A glutamate on an exposed helix sat at the heart of the site on EngB, a probable bacterial GTP-binding protein, offering a binder both a negative charge and a backbone to hydrogen-bond with. Beside it lay a short loop and the edge of a strand.

Target sequence: MKVKFLGSFFEEFPPPDYPEVVFVGRSNVGKSSLLNMVVGSKVAKVSKTPGRTRAVNYFLLDKKLYLVDVPGYGYAKVGREEMEKWRKMMERYFKERKDNIKMAFLLIDAVAGVQPLDEQMIEWFEYYGIPFTVVITKIDKASQSEIAKTLKQVKRYVGDGAIVLSSAKEGKGKKELLSRILN

Starting nanobody (VHH): QVQLQESGGGLVQPGGSLRLSCAASGFTSSIRVMYWVRQAPGEGREWVSVIRKRTGKTYYADSVKGRFTIARDNVKNTLYLLMDSLKSDDTAVYYCAAMVLDPRAGAVVLHWGQGTQVTVSS

Modelled complex:
């Protein structure tokens, strides 16, 4: 798999020449580690770079697919003003790119479960008509009881068929995620 | 699986009215959100109206606010678009669409009807 970093954007995103997949989730949900597992360290490294954690980062996969890494949400220390900047940028992104998004991957931490901002993100996907699946992350850090609880929460929103269980540490879910990204 | 079939398009004079219908069949319990989307010749798609199945909450594009009304009949599993005060700019193919759970895709996905032509003569 060839990966080319195209840049960091706050507006005026790349031309809509390719279908795109987008990864979203709360801060600290394990998005960078998941991206490392699935598409390699090049994407994960940019995802962690200071100054790029607040931008929409575009990558070109195999010269035919955009992979889009957006800023995490719900960081507890951010004030209302910074949250509004994030919301405006994300609303601009979804409004502009909704017809080009092939799949959105909503990441939810197996231990933390569904949070209010995750529910709001699902509402945005539905409002904009964006196809999506839920990826439950860090299952290696969760008890069987916590995994079951989080699964029950997620199923209330998306039913049984739109969920991937994953662990970047154990390599679980890699094949299924890669298939949904590329196909 | 969900199937969507539009009807009710046709030729209408400016200022006239039309009612579009979208009959949903198959696994309709998987539908979460329904939409009307239009596309005029040589133009991109415009998302005209949205209705959420669970809450009934609606949204309209600015270009149609006050003139178009989206409604859903749960008994008949039918979505409507009531179009009043039609203008030549409303000429387009109108598509019904739905966000549905698709177990084969492993995702919540957008499903489309075939479209119905609306032509507003000037």
């Amino acid at each position: 798999m060839k990966v080319k970093f195209l840049g960091s954007f706050f507006e005026e995103f790349p031309p809509p020449d390719y279908p795109e997949v987008v990864f979203v989730g709360r801060s600290n949900v394990g998005k960078s580690s998941l991206l490392n597992m699935v598409v390699g360290s090049k994407v994960a490294k940019v995802s962690k770079t200071p100054g790029r954690t607040r931008a929409v980062n575009y990558f070109l996969l195999d010269k035919k697919l955009y992979l889009v890494d957006v800023p995490g949400y719900g960081y507890a220390k951010v004030g209302r003003e910074e949250m509004e900047k994030w919301r405006k940028m994300m609303e601009r992104y979804f409004k502009e790119r909704k017809d080009n998004i092939k799949m959105a991957f909503l990441l939810i931490d197996a231990v933390a479960g569904v949070q209010p901002l995750d529910e709001q993100m699902i509402e945005w996907f539905e409002y904009y008509g964006i196809p999506f699946t839920v990826v439950i992350t860090k299952i290696d850090k969760a008890s069987q009881s916590e995994i079951a609880k989080t699964l029950k929460q997620v199923k209330r929103y998306v039913g049984d068929g739109a969920i991937v269980l994953s662990s970047a540490k154990e390599g679980k879910g890699k094949k299924e995620l890669l298939s949904r990204i590329l196909n | 699986q969900v199937q969507l079939q539009e009807s009710g398009g046709g030729l209408v004079q400016p200022g006239g009215s039309l009612r579009l219908s979208c009959a949903a069949s198959g696994f309709t319990s998987s539908i979460r959100v329904m939409y009307w989307v239009r596309q005029a010749p040589g133009e991109g798609r415009e998302w005209v109206s949205v209705i959420r199945k669970r809450t009934g909450k609606t949204y309209y594009a600015d270009s149609v606010k006050g003139r178009f009304t989206i409604a859903r009949d749960n008994v008949k599993n039918t979505l409507y678009l009531l179009m009043d005060s039609l203008k030549s700019d409303d000429t387009a193919v109108y598509y019904c669409a739905a966000m549905v759970l698709d177990p084969r895709a492993g995702a919540v996905v957008l499903h489309w009807g075939q479209g119905t032509q609306v032509t507003v003569s000037s």

All structures and binding effects described here were predicted, and none was measured. Numbering runs sequentially along each chain, without an antibody scheme.

At the start, the binder's V33, Y35 and R52 surrounded that glutamate, target E126. CDR3 ran along target F132 and T133, while framework residues R45 and W47 met target D99 and K98.

The first step made the replacement R32M in CDR1, where the arginine had hydrogen-bonded to the backbone of target Y157. The variant ranked lower, so the starting sequence remained the working design. Methionine only grazed target E126, F132, Y157 and V158. Its side chain cannot donate a hydrogen bond, and it apparently found too little packing to compensate.

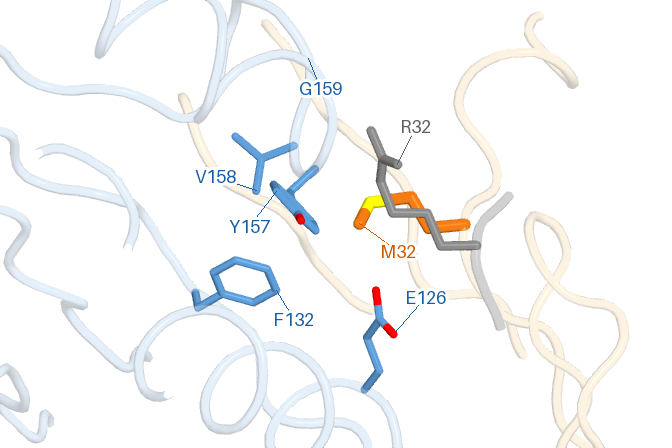
R32M is shown with the old side chain in gray, the new one in orange, and target E126, F132, Y157 and V158 in blue. Throughout, dashed lines are the polar contacts of just the one model drawn; the text goes by what most predictions agree on, which may be fewer bonds.

Next came M99L/A107V in CDR3. The binder's M99 had rested against target G129, I130 and F132, and its A107 against target M103. The pair brought a large predicted loss and was dropped. The complex could not be modelled reliably, so no contacts were available to explain the result or assign it to either replacement.

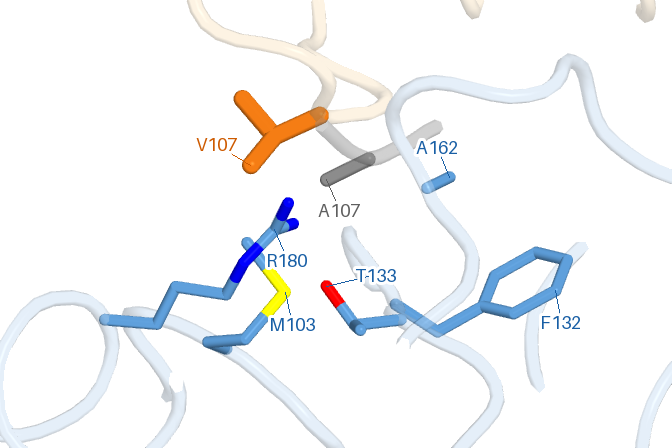
A107V is shown near target M103, F132 and T133.

L101N replaced a CDR3 leucine that had lain across target V158, G159, G161 and A162. It was predicted to bind better and became the working design. The asparagine stayed against V158 and hydrogen-bonded to its backbone, although binder R45 lost its salt bridge to target D99 and binder M99 left target F132. A glycine-rich loop leaves backbone groups accessible, which probably suited a small polar partner.

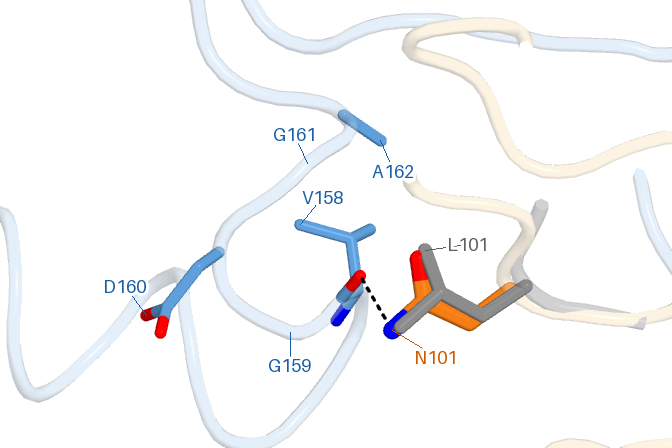
L101N is shown beside the target stretch from V158 to A162.

G106Q added a side chain to a CDR3 residue whose backbone had formed hydrogen bonds with target T133 and R180. The ranking was essentially unchanged, and glycine stayed. Glutamine preserved both bonds and also leaned on R180. The useful interactions here seemed to belong to the main chain, which either residue could supply.

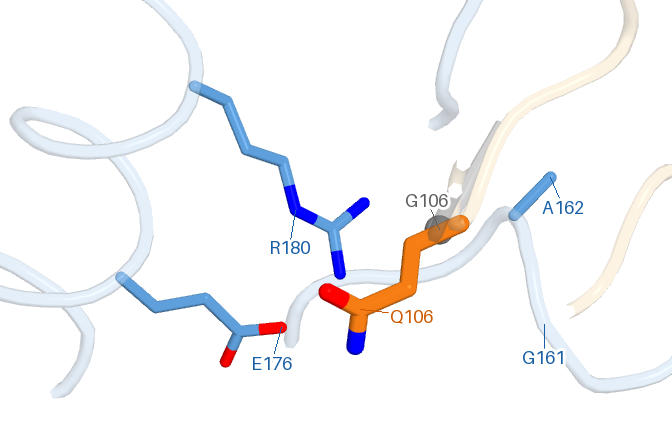
G106Q is shown with target A162, E176 and R180.

In CDR1, V33R exchanged a valine that had touched target E126 for an arginine. This ranked far lower and was set aside. The arginine formed salt bridges with target E123 and E126 and contacted Y127, while binder R52 switched its own salt bridge from E126 to E123. Another positive charge close to binder R32 and R52 may have crowded an acidic patch that already had partners, though the contacts alone looked favorable.

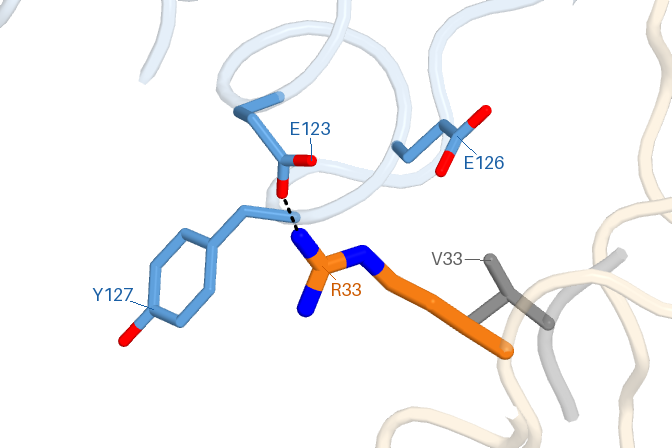
V33R is shown facing target E123, E126 and Y127.

V108Y altered the CDR3 valine that had paired backbone to backbone with target F132 and nestled against F132 and V158. The predicted loss was large, and valine was retained. Tyrosine kept those contacts, reached target A162 and hydrogen-bonded to the backbone of G159, but binder N101 lost its packing against target V158. The ring was probably too bulky to fit without disturbing its neighbor.

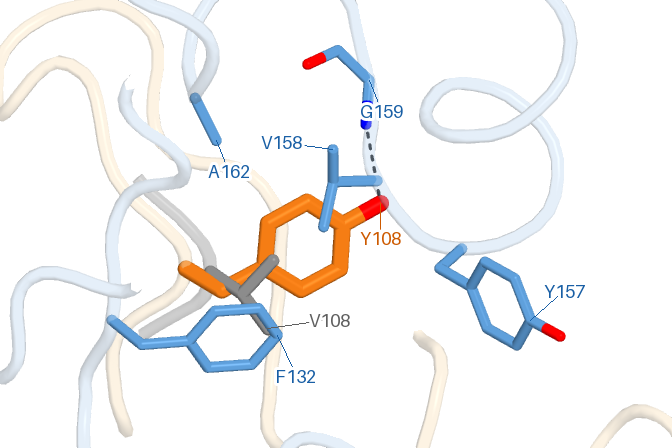
V108Y is shown among target F132, V158, G159 and A162.

The following step combined M99L/V108T. In the working design, the methionine had touched target G129 and I130, and the valine target F132 and V158. The combination was predicted to bind far worse and was discarded. Leucine settled against target E126, while threonine held on to F132 but lost V158. New hydrogen bonds from binder R32 and N101 to the target backbone at R156 and G159 did not make up the difference. A hydroxyl in a nonpolar spot was a plausible cause, but this step alone could not separate the replacements.

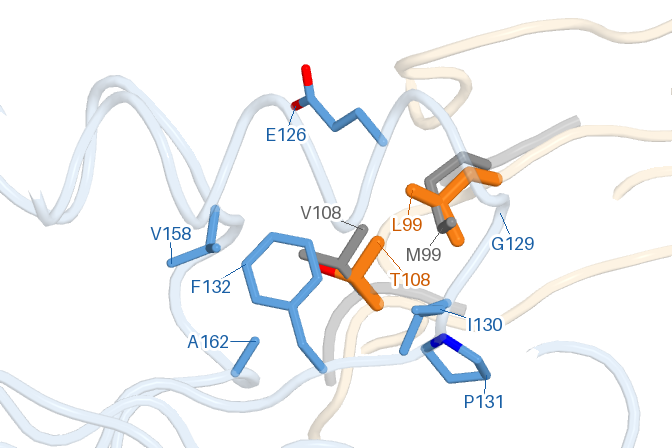
M99L/V108T is shown with target E126, G129, F132 and V158.

A107V/V108N changed adjacent CDR3 residues, the alanine that had met target M103 and the valine that had met target F132 and V158. It ranked far below the working design, which stood. The new valine still touched M103, and the asparagine added a hydrogen bond to the F132 backbone but gave up V158. Elsewhere, binder R32 lost a salt bridge to target E126, binder W47 a hydrogen bond to target D99, and binder M99 its contact with target I130. Polarity at 108, extra bulk at 107 or both may have shifted the binder.

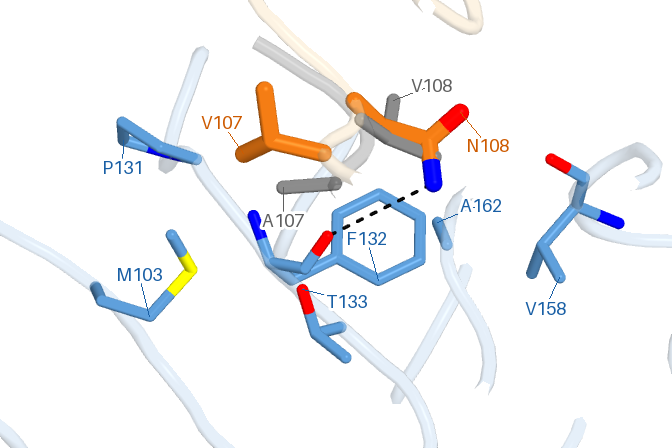
A107V/V108N is shown alongside target M103, F132, T133 and V158.

V33Y put an aromatic ring in place of the CDR1 valine next to target E126. Predicted binding stayed about level, and the replacement was not adopted. Tyrosine hydrogen-bonded to target E123 and lay against E123, E126 and Y127, while binder Y35 and W47 lost touch with target G129, so gains and losses may have cancelled. Binder R52 changed partners just as it had with V33R. That suggested the arginine's charge, more than its size or this switch, had been the problem.

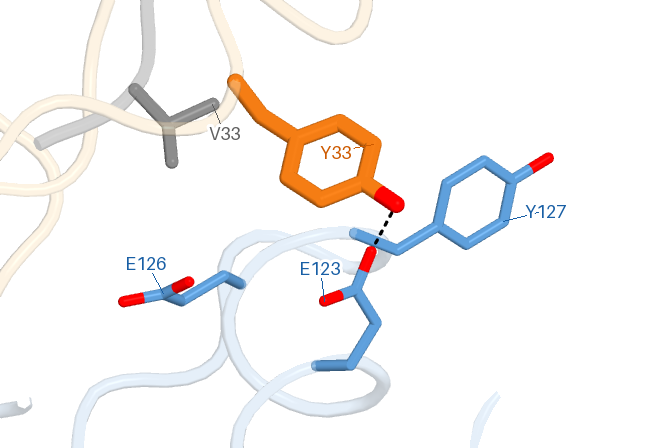
V33Y is shown next to target E123, E126 and Y127.

R32Y removed a CDR1 arginine that by now had a salt bridge to target E126, as well as packing and a backbone hydrogen bond at target Y157. A large predicted loss followed, and the arginine stayed. Tyrosine lay against target Y157 and V158 and bonded to the backbone of V158 and G159, while binder N101 lost its packing on V158. Since both neutral replacements had ranked lower, arginine's charge and long-reaching hydrogen-bond donors probably mattered.

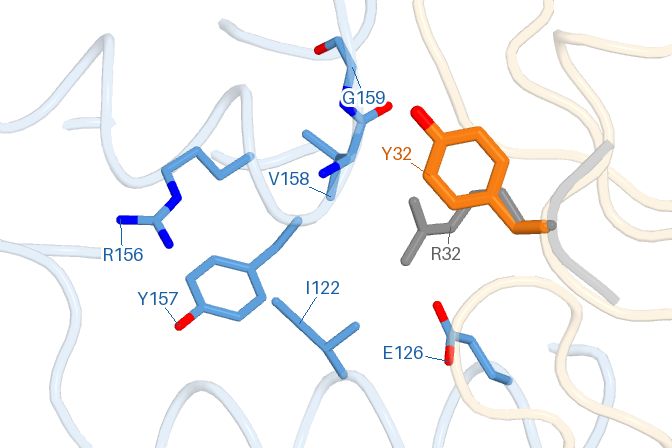
R32Y is shown with target E126, Y157, V158 and G159.

M99L was then made alone, replacing the CDR3 methionine beside target G129 and I130. It ranked higher and joined L101N in the working design. Leucine packed against target E126 instead, and binder R32 lost its packing on target Y157. The less flexible side chain may have fitted more snugly against the helix. This result pointed to V108T as the liability in M99L/V108T. It also cast suspicion on A107V in M99L/A107V, though that pair had been tried before L101N was present.

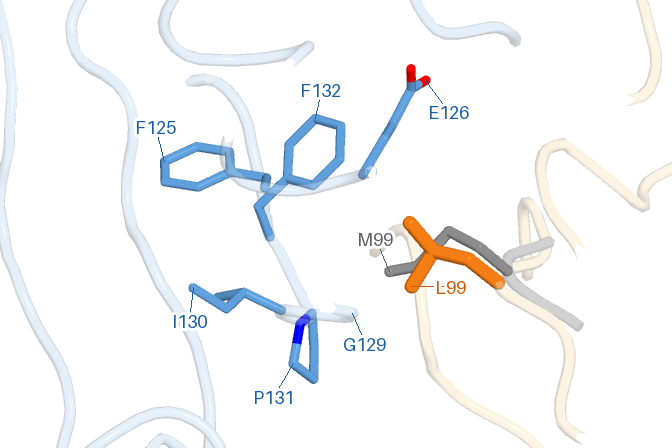
M99L is shown near target E126, G129, I130 and F132.

In CDR2, V50I lengthened a valine that had only brushed target Y127. There was no clear predicted gain or loss, so valine remained. Isoleucine made fuller contact with Y127, but the small added nonpolar surface seemed to count for little.

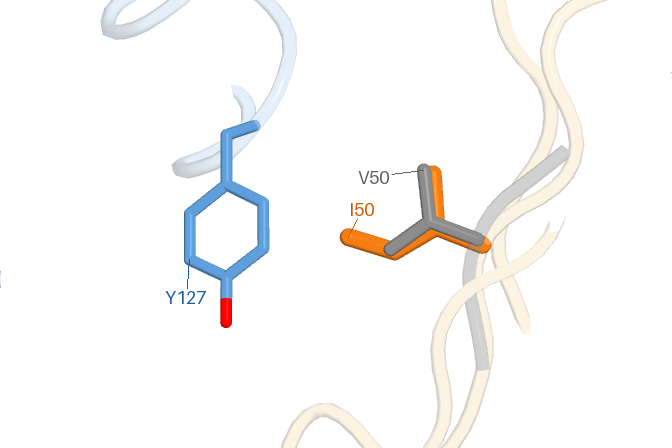
V50I is shown beside target Y127.

V33A/R54K trimmed the CDR1 valine lying against target E126 and replaced a CDR2 arginine that had no consistent contact with the target. The pair gave a predicted gain, and both were carried forward. Alanine scarcely reached E126 and lysine found no lasting partner, but binder R32 now packed against E126. The smaller residue at 33 may have made room for R32, although neither replacement was tested alone and the credit could not be divided.

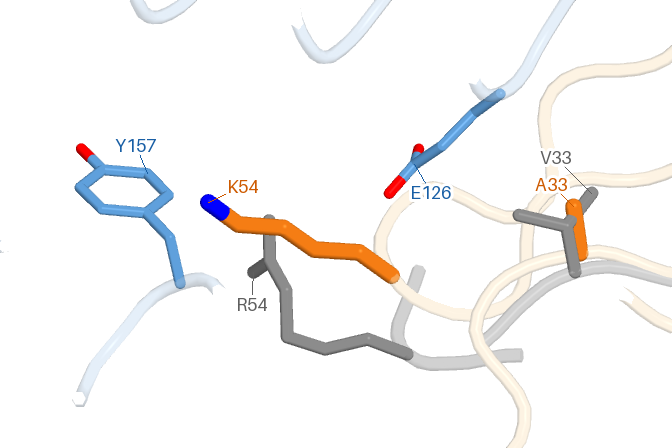
V33A/R54K is shown with target E126 and Y157.

L99V shortened the CDR3 leucine that had pressed against target E126. The variant was predicted to bind much worse, and leucine was kept. Valine touched target G129 instead, while binder R32 regained packing on target Y157 and binder R52 gained a salt bridge to target E123. Shorter than leucine or methionine and branched close to the backbone, valine probably filled this space poorly.

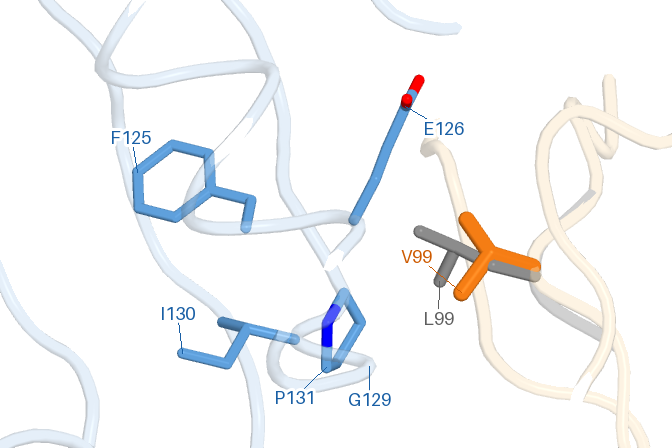
L99V is shown near target F125, E126, G129 and I130.

L110D placed an aspartate in CDR3 where leucine had made only glancing contact with target G129. It ranked far lower and was not kept. No dependable binding arrangement emerged, so contacts could not explain the loss. The leucine may have supported the shape of CDR3, or a negative charge may have been poorly tolerated so near the interface.

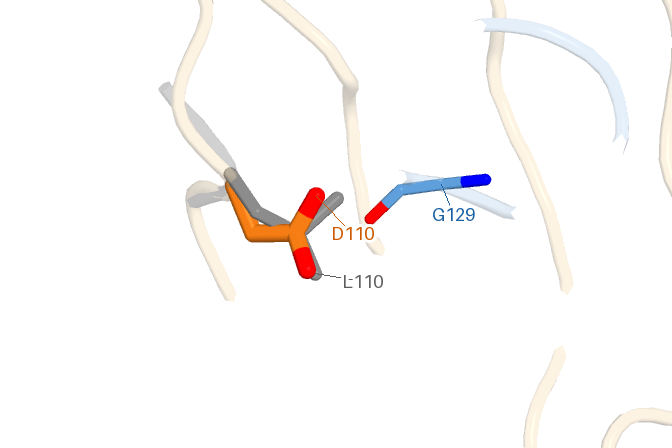
L110D is shown near target G129, with the variant laid onto the working design's pose.

The best design overall carried V33A/R54K/M99L/L101N. It ranked far higher than the starting nanobody, and its interface was predicted with confidence.

Final sequence: QVQLQESGGGLVQPGGSLRLSCAASGFTSSIRAMYWVRQAPGEGREWVSVIRKKTGKTYYADSVKGRFTIARDNVKNTLYLLMDSLKSDDTAVYYCAALVNDPRAGAVVLHWGQGTQVTVSS

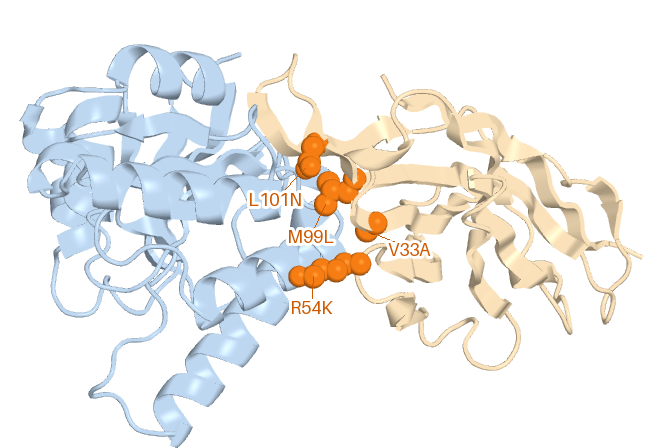
The whole final complex is shown with the target in pale blue, the binder in pale orange and the side chains that differ from the start as orange spheres.

The predictions favored a binder that enclosed target E126, with salt bridges from R32 and R52, a hydrogen bond from Y35 to its backbone, and leucine at binder position 99 packed against it. They also favored a CDR3 whose backbone bonded to target F132, T133 and R180, with a compact nonpolar valine at 108 and a small polar asparagine at 101, both against target V158. Binder R45, W47 and Y59 completed the interface at target K98, D99 and Y127, but like Y35 and R52 they were never varied.

Binder position 33 accepted neutral side chains of quite different sizes, with alanine in the best design, while enlarging 50 or 106 brought no predicted benefit. Alanine remained the safer choice at 107. The predictions disfavored removing the arginine at 32, adding one at 33, shortening 99 to valine, making 108 bulky or polar, and putting aspartate at 110. Extra hydrogen bonds and salt bridges often accompanied predicted losses, so each new contact had to be weighed against what it displaced.